Designing a nanobody against a Streptomyces TetR family protein

The target is a Streptomyces TetR family transcriptional regulator C-terminal domain-containing protein: MDKALTEESDPRTGFARMLHEAATAYTDPGHPAGCLVITAATNYSTLTADIEQDLRERRRANVRSFETRLEDARSRGSLGKDTDTRALAVYFAAVVQGMSQQARDGATTEELRRVAEFAMTVWPPSSAS

The starting binder is a nanobody: QVQLQESGGGLVQAGGSLRLSCAASGRTSSLNLMGWFRQAPGKEREFVATVQLSSGSTVYADFVKGRFTLSRDNAKNMVYLQMNSLKPEDTAVYYCGASEVEFGPRTTFFYDYWGQGTQVTVSS

This is the structural model for those sequences.
């Protein structure tokens, strides 16, 4: 509702919360381990070409959504003007994909929370010139 | 270009029930999440419940788990929030939100579209 509100509109906090939620969601014993879209892409070697294309498009949309929000953060001065927002978007997508696989391989919620904390250390300092 | 329209709010006595509806229109094929947030006067908008549209998987806030049930009708691009055993503290404006990505269902940051809100008032 209001962009003037709180840390929820802060891009660093938004990504940190997303990764924290993934750590919990991917290890929830009431759900299949990992992310459904990521899991389907890695486990179905016999998928039809149409299904494979749809899943790929969904993963690319995730990267674009991350990139858009990082570009907005850069334009507001929350990230330095020289930040490679595309690379950072792909980085966070890779982190989430890796968290999903680690959950399937038996990683605990706490282990994935530490991964999320580590991932956030790459957040560049803001640089308003 | 997605538009969300809520309905079903109103005044209800404590212990009563309401069913909220949210209709999505426009380019709805791009949506991955639809759900509900609420905002009481003087408070931040808080997560209530969300469903992943492709799988039907739902996530609920701890405070509403067991009393509220989120369901969907993909053919109609509708989500519903059945709210039972309502308490005065459930009084808030309830907002439908939708996101084009599957991440961050509990935070407003990744929701791209919002409705205008529907008032729920629970009297003691």
């Amino acid at each position: 509702m209001d962009k003037a509100l709180t840390e929820e509109s802060d891009p660093r906090t938004g990504f940190a919360r997303m990764l924290h939620e993934a750590a919990t969601a991917y290890t929830d014993p009431g759900h299949p381990a990992g992310c459904l879209v990521i899991t389907a892409a890695t486990n179905y070697s016999t998928l039809t070409a149409d299904i494979e294309q749809d899943l790929r498009e969904r993963r690319r949309a995730n990267v674009r959504s991350f990139e858009t929000r990082l570009e907005d953060a850069r334009s507001r001065g929350s990230l330095g003007k020289d930040t490679d927002t595309r690379a950072l978007a792909v980085y966070f997508a890779a982190v989430v994909q890796g968290m999903s696989q680690q959950a399937r391989d038996g990683a605990t919620t706490e282990e994935l929370r530490r991964v999320a904390e580590f991932a956030m250390t790459v957040w560049p300092p803001s640089s308003a010139s | 270009q997605v538009q969300l329209q809520e309905s079903g709010g109103g005044l209800v006595q404590a212990g009563g029930s309401l069913r909220l509806s949210c209709a999505a229109s426009g380019r709805t094929s791009s949506l991955n999440l639809m759900g509900w947030f609420r905002q009481a006067p003087g408070k931040e908008r808080e997560f209530v419940a969300t469903v992943q549209l492709s799988s039907g998987s739902t996530v609920y806030a701890d405070f509403v788990k067991g009393r509220f049930t989120l369901s969907r009708d993909n053919a109609k691009n509708m989500v519903y929030l059945q709210m039972n055993s309502l308490k005065p503290e459930d009084t808030a404006v309830y907002y439908c939100g939708a996101s084009e990505v599957e991440f961050g269902p509990r935070t407003t940051f990744f929701y791209d579209y919002w409705g205008q809100g529907t008032q729920v008032t629970v009297s003691s």

The site is mostly helical. The target offers hydrophobic Phe15, Met18, Phe66 and Val96 alongside charged Glu21, Arg58 and Arg69, and the nanobody meets it mainly through its third binding loop, CDR3. Numbering is sequential along each chain rather than following an antibody scheme. All structures and outcomes here are computed predictions, not measurements.

Problem: The starting nanobody is the first working design. What does Phe109→Ser in CDR3 do to it?

Solution: The modelled interaction gets weaker, and the mutation is dropped. Binder Phe109 rests against target Pro11, Gly14, Phe15 and Arg69, a surface serine is probably too small and polar to cover. The variant cannot be placed reliably, so its contacts are unknown.

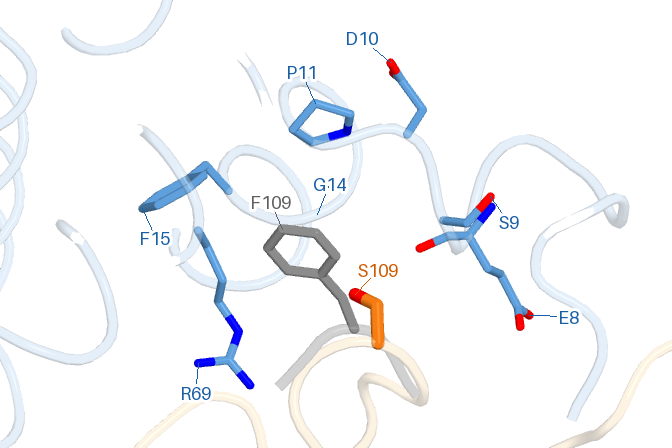
Phe109→Ser overlaid on the earlier pose, with the old side chain gray, the new one orange, and target residues including Pro11 and Phe15 blue. Here and below, any dashes link polar atoms that lie close in one sampled model; the text goes by what most predictions agree on, which may be fewer bonds.

Problem: How does Pro105→Phe/Tyr111→Phe in CDR3 fare?

Solution: The calculation favors it, making it the working design. Binder Pro105 only grazes target Glu21, whereas Phe105 lies against it and makes a backbone hydrogen bond, perhaps helped by losing proline's constraint. Either ring at 111 just brushes target Arg69. The pose shifts, and binder Glu102 gains a hydrogen bond to target Tyr26 while binder Asn32 loses one to target Arg58. Neither mutation can take the credit alone.

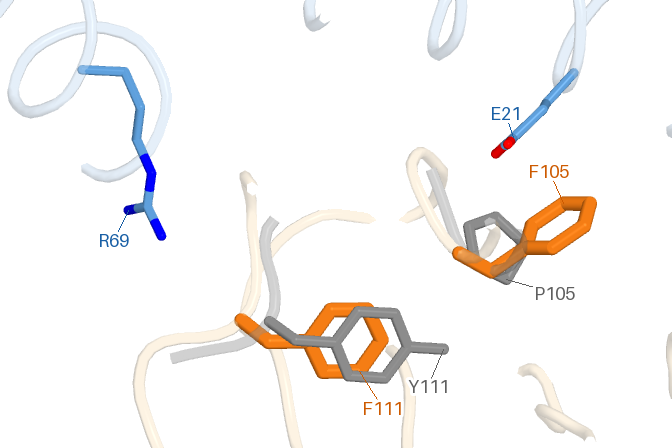
Pro105→Phe/Tyr111→Phe with target Glu21 and Arg69.

Problem: What follows from Leu31→Arg in CDR1?

Solution: By the model, binding is far less likely, so leucine stays. Binder Leu31 has a backbone hydrogen bond with target Arg58. No dependable pose emerges with arginine, possibly because the two positive charges repel.

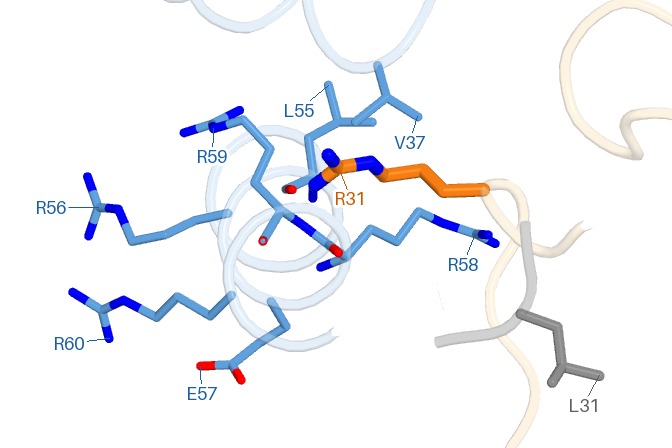
Leu31→Arg overlaid on the earlier pose, near target Val37 and Arg58.

Problem: What about Thr107→Asn in CDR3?

Solution: It is predicted to destabilize the complex greatly and is set aside. Binder Thr107 sits against target Thr6 and Glu8. Asparagine is also polar but lacks threonine's compact, branched shape, which may matter here. Its own placement is uncertain.

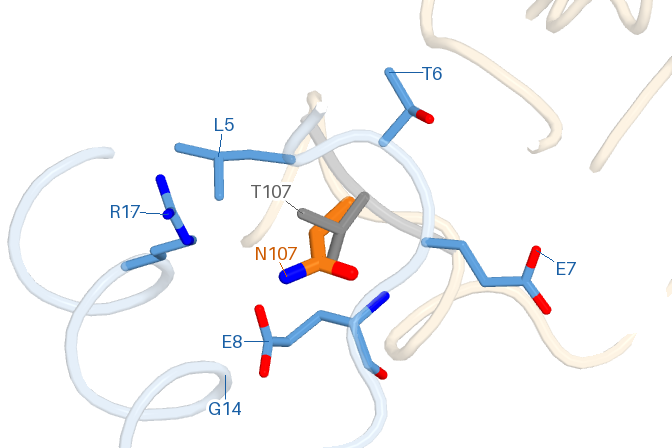
Thr107→Asn overlaid on the earlier pose, near target Thr6 and Glu8.

Problem: How does the complex respond to Val101→Gly/Arg106→Lys in CDR3?

Solution: The modelled interaction gets stronger, and both mutations are kept. Binder Gly101 gives up valine's packing against target Asn62 and Phe66, but binder Lys106 settles against target Glu21 with a backbone hydrogen bond, where arginine hardly reaches. A shift in pose brings Gln52, Ser54 and Val59 of CDR2 onto target Leu36, Arg58 and His31, respectively. Glycine's flexibility may permit this, though the trial does not separate the mutations.

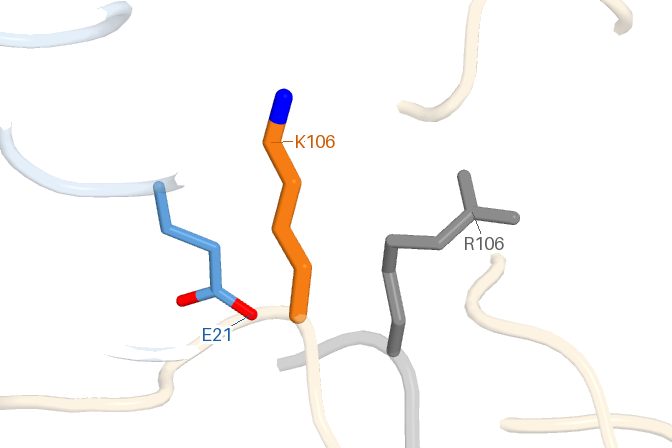
Arg106→Lys with target Glu21.

Problem: What happens with Phe109→Lys in CDR3?

Solution: The calculation strongly disfavors it, and phenylalanine remains. The variant has no trustworthy pose. Lysine is long, but a flexible, charged chain seems a poor substitute for a flat ring over target Pro11, Gly14 and Phe15.

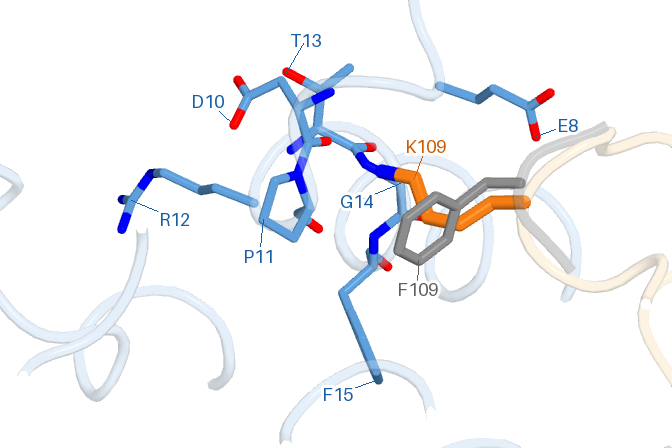
Phe109→Lys overlaid on the earlier pose, near target Pro11, Gly14 and Phe15.

Problem: Where does Gln52→Phe/Glu102→Pro, spanning CDR2 and CDR3, lead?

Solution: The modelled interaction gets much weaker, and the pair is discarded. Binder Glu102 makes a salt bridge to target Arg58 and hydrogen bonds to target Asn62, while proline merely skims the latter. Binder position 52 moves from target Leu36 and Ile38 to Ala33 as the pose shifts. Proline's rigidity and missing backbone NH could be responsible.

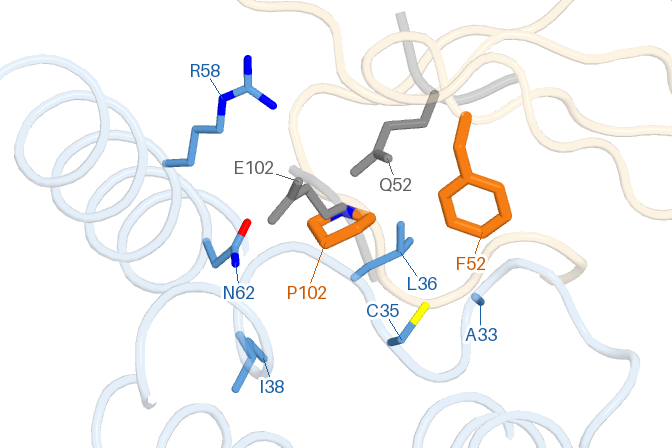
Gln52→Phe/Glu102→Pro with target Ala33, Leu36, Arg58 and Asn62.

Problem: What does Val59→Ile/Glu102→Trp do in the same loops?

Solution: This variant is far less likely to bind, by the model, and is not kept. Binder Val59 touches target His31 and Leu36. Isoleucine adds little bulk, whereas tryptophan may crowd the space by target Arg58 and Asn62. Without a reliable pose, the cause stays open.

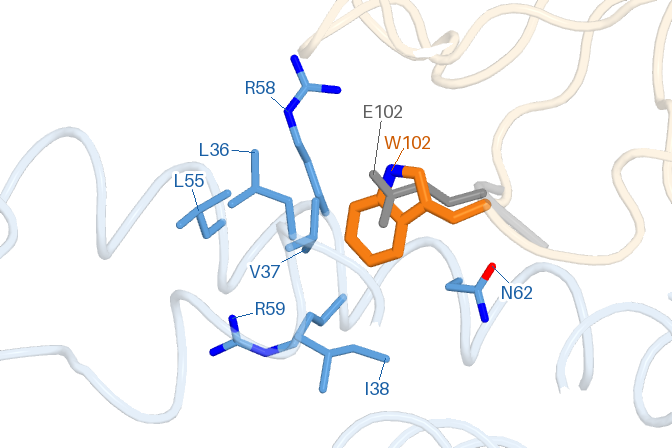
Glu102→Trp with target Val37, Arg58 and Asn62.

Problem: How does Gln52→Phe/Fhe-free CDR3 substitution Phe111→Arg, that is, Gln52→Phe/Phe111→Arg, compare?

Solution: It is heavily disfavored by the calculation, so the working design stands. Binder Gln52 lies against target Leu36 and Ile38, and binder Phe111 is at the edge of target Arg69. Arginine there might introduce repulsion, but no clear pose is available to check.

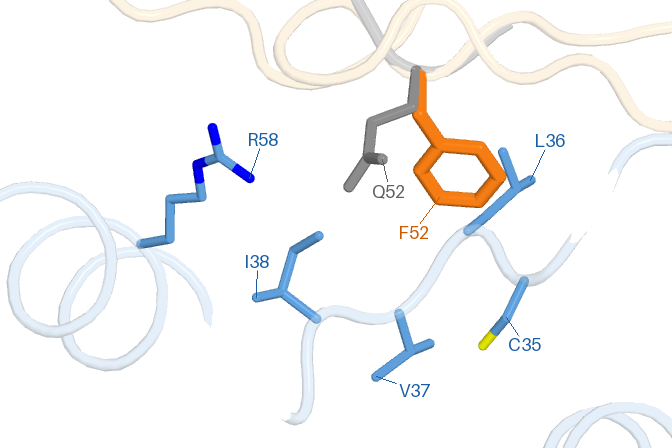
Gln52→Phe overlaid on the earlier pose, near target Leu36 and Ile38.

Problem: What comes of Ser54→Glu/Phe110→Tyr, in CDR2 and CDR3?

Solution: A large destabilization is predicted, with no settled pose, and neither is retained. Binder Ser54 hydrogen-bonds to target Arg58, and binder Phe110 nestles among target Gly14, Phe15, Met18, Phe66 and Arg69. Burying tyrosine's hydroxyl there could be costly, although the longer glutamate may also interfere.

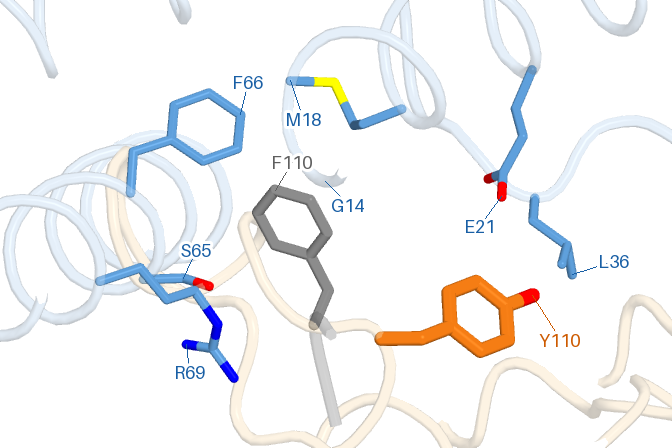
Phe110→Tyr overlaid on the earlier pose, near target Met18, Phe66 and Arg69.

Problem: What is the effect of Gly101→Ala/Phe111→Ile in CDR3?

Solution: The model finds binding less likely, and the pair is dropped. Binder Ala101 remains in only light contact, while Ile111 gains a backbone hydrogen bond to target Arg69. The pose shifts, adding CDR1 hydrogen bonds to target Arg58 but losing CDR2 contacts with target His31, Leu36 and Arg58. The gains apparently do not repay the losses.

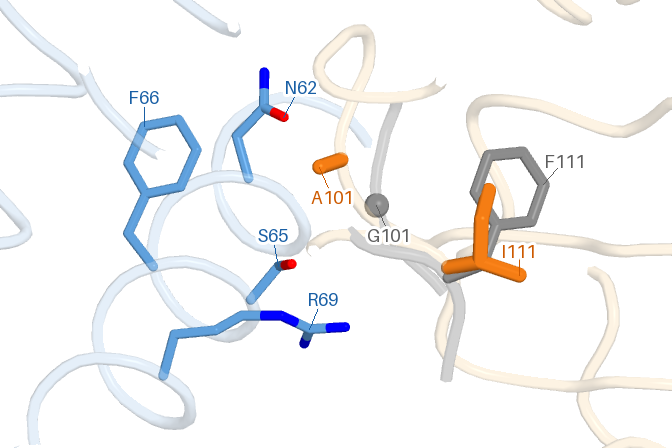
Gly101→Ala/Phe111→Ile with target Asn62, Ser65, Phe66 and Arg69.

Problem: How does CDR3 take Phe103→Asp/Gly104→Pro?

Solution: The modelled interaction weakens sharply, and both are rejected. Binder Phe103 fits against target Met18, Asn62, Phe66 and Val96, largely hydrophobic surroundings that probably do not suit a charge. Binder Gly104 scarcely meets the target, but proline could distort the loop. The new contacts are unresolved.

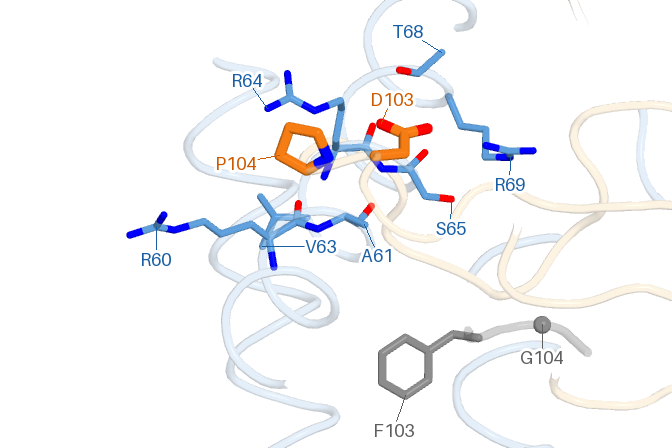
Phe103→Asp/Gly104→Pro overlaid on the earlier pose, near target Ala61 and Ser65.

Problem: And Phe103→Asp/Thr108→Tyr, also in CDR3?

Solution: The calculation strongly disfavors this too, leaving the working design unchanged. Besides removing the ring at 103, it replaces a threonine that hydrogen-bonds to target Glu8. No convincing pose results. The shared aspartate is a suspect, though neither trial isolates it.

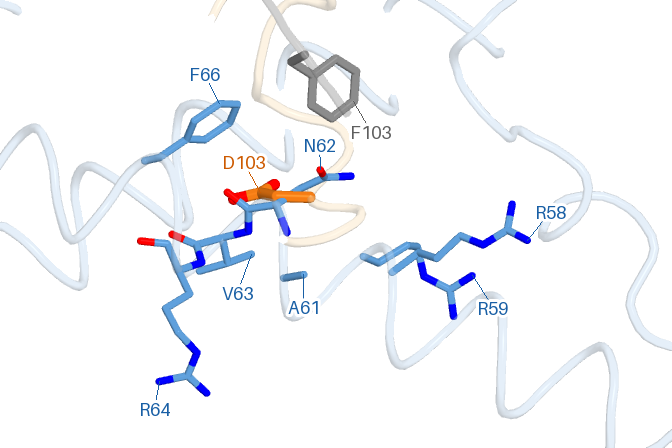
Phe103→Asp overlaid on the earlier pose, near target Asn62 and Phe66.

Problem: What does Phe103→Tyr/Thr107→Asn do in that loop?

Solution: Binding becomes far less likely, by the model, so neither carries forward. Tyrosine brings a hydroxyl to a hydrophobic spot, and binder Thr107 now hydrogen-bonds to target Glu21 through both backbone and side chain. The pose is uncertain, and since Thr107→Asn alone is disfavored in an earlier trial, tyrosine need not be the cause.

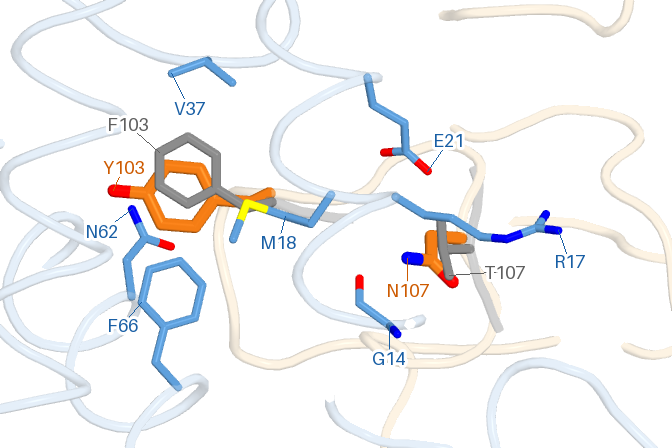
Phe103→Tyr/Thr107→Asn overlaid on the earlier pose, near target Met18, Glu21 and Phe66.

Problem: How does Gln52→Phe in CDR2 fare alone?

Solution: It is predicted to stabilize the complex and joins the working design. Binder position 52 trades target Leu36 and Ile38 for Cys35, whose sulfur may suit an aromatic ring. Binder Glu102 loses its salt bridge to target Arg58, so that bridge appears dispensable. The earlier pairs containing Gln52→Phe therefore probably suffer from Glu102→Pro and Phe111→Arg.

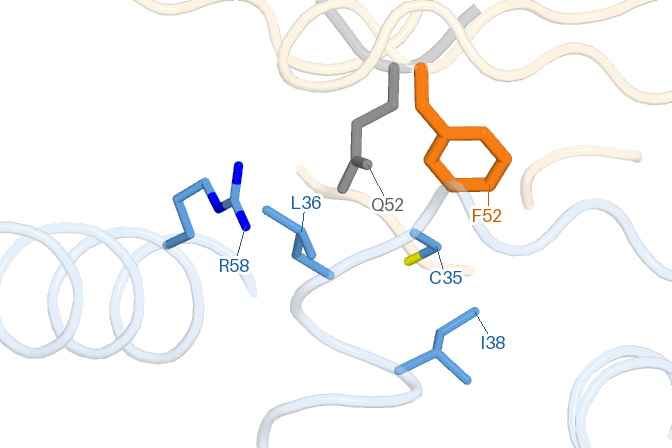
Gln52→Phe with target Cys35, Leu36, Ile38 and Arg58.

Problem: What results from Lys106→Tyr/Phe109→Gln in CDR3?

Solution: The modelled interaction is much weaker, and the pair is left behind. Binder Lys106 offers a complementary charge to target Glu21, and binder Phe109 covers the patch around target Pro11 and Phe15. Losing either could explain why the variant lacks a well-defined pose.

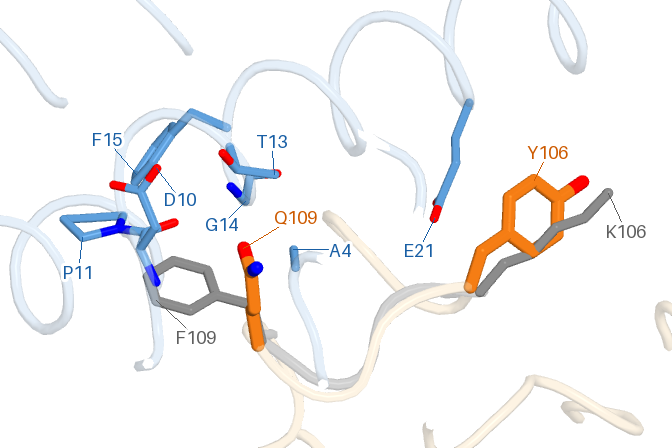
Lys106→Tyr/Phe109→Gln overlaid on the earlier pose, near target Pro11, Phe15 and Glu21.

Problem: How does Glu102→Thr/Phe111→Asp in CDR3 turn out?

Solution: It is predicted to destabilize the complex severely and is not adopted. Binder Glu102 lies along target Cys35, Val37 and Asn62, which threonine may be too short to span. Aspartate might pair with target Arg69, but the variant cannot be positioned well enough to tell.

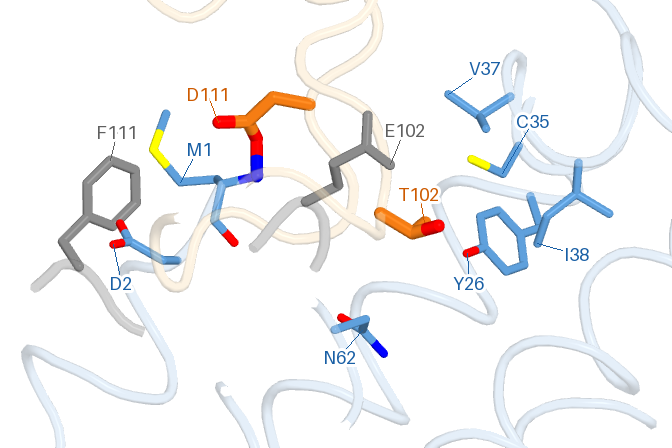
Glu102→Thr/Phe111→Asp overlaid on the earlier pose, near target Cys35, Val37 and Asn62.

The best design carries Gln52→Phe/Val101→Gly/Pro105→Phe/Arg106→Lys/Tyr111→Phe. By the model, it is far more likely to bind than the starting nanobody, and its interface is confidently predicted.

Its sequence is: QVQLQESGGGLVQAGGSLRLSCAASGRTSSLNLMGWFRQAPGKEREFVATVFLSSGSTVYADFVKGRFTLSRDNAKNMVYLQMNSLKPEDTAVYYCGASEGEFGFKTTFFFDYWGQGTQVTVSS

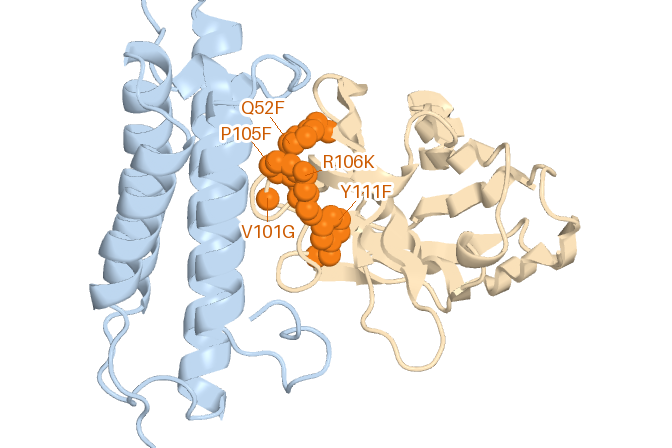
The final complex, with the target pale blue, the binder pale orange and side chains that differ from the start as orange spheres.

Against this target, the predictions favor phenylalanines at binder positions 103, 109 and 110, covering the hydrophobic surface around target Phe15, Met18 and Phe66. Only 109 is tested by single mutations. Binder Phe105, Lys106 and Thr107 gather backbone hydrogen bonds around target Glu21, and acidic binder Asp112 pairs with target Arg69. The predictions also favor a flexible glycine at binder 101, with glutamate at 102 and an aromatic ring at 52 both meeting target Cys35.

They disfavor polar or charged replacements for binder Phe109, asparagine at 107 and arginine at 31. On the less certain evidence of paired mutations, they also argue against adding polarity at binder 103 or 110, replacing Glu102, or putting either charge at 111.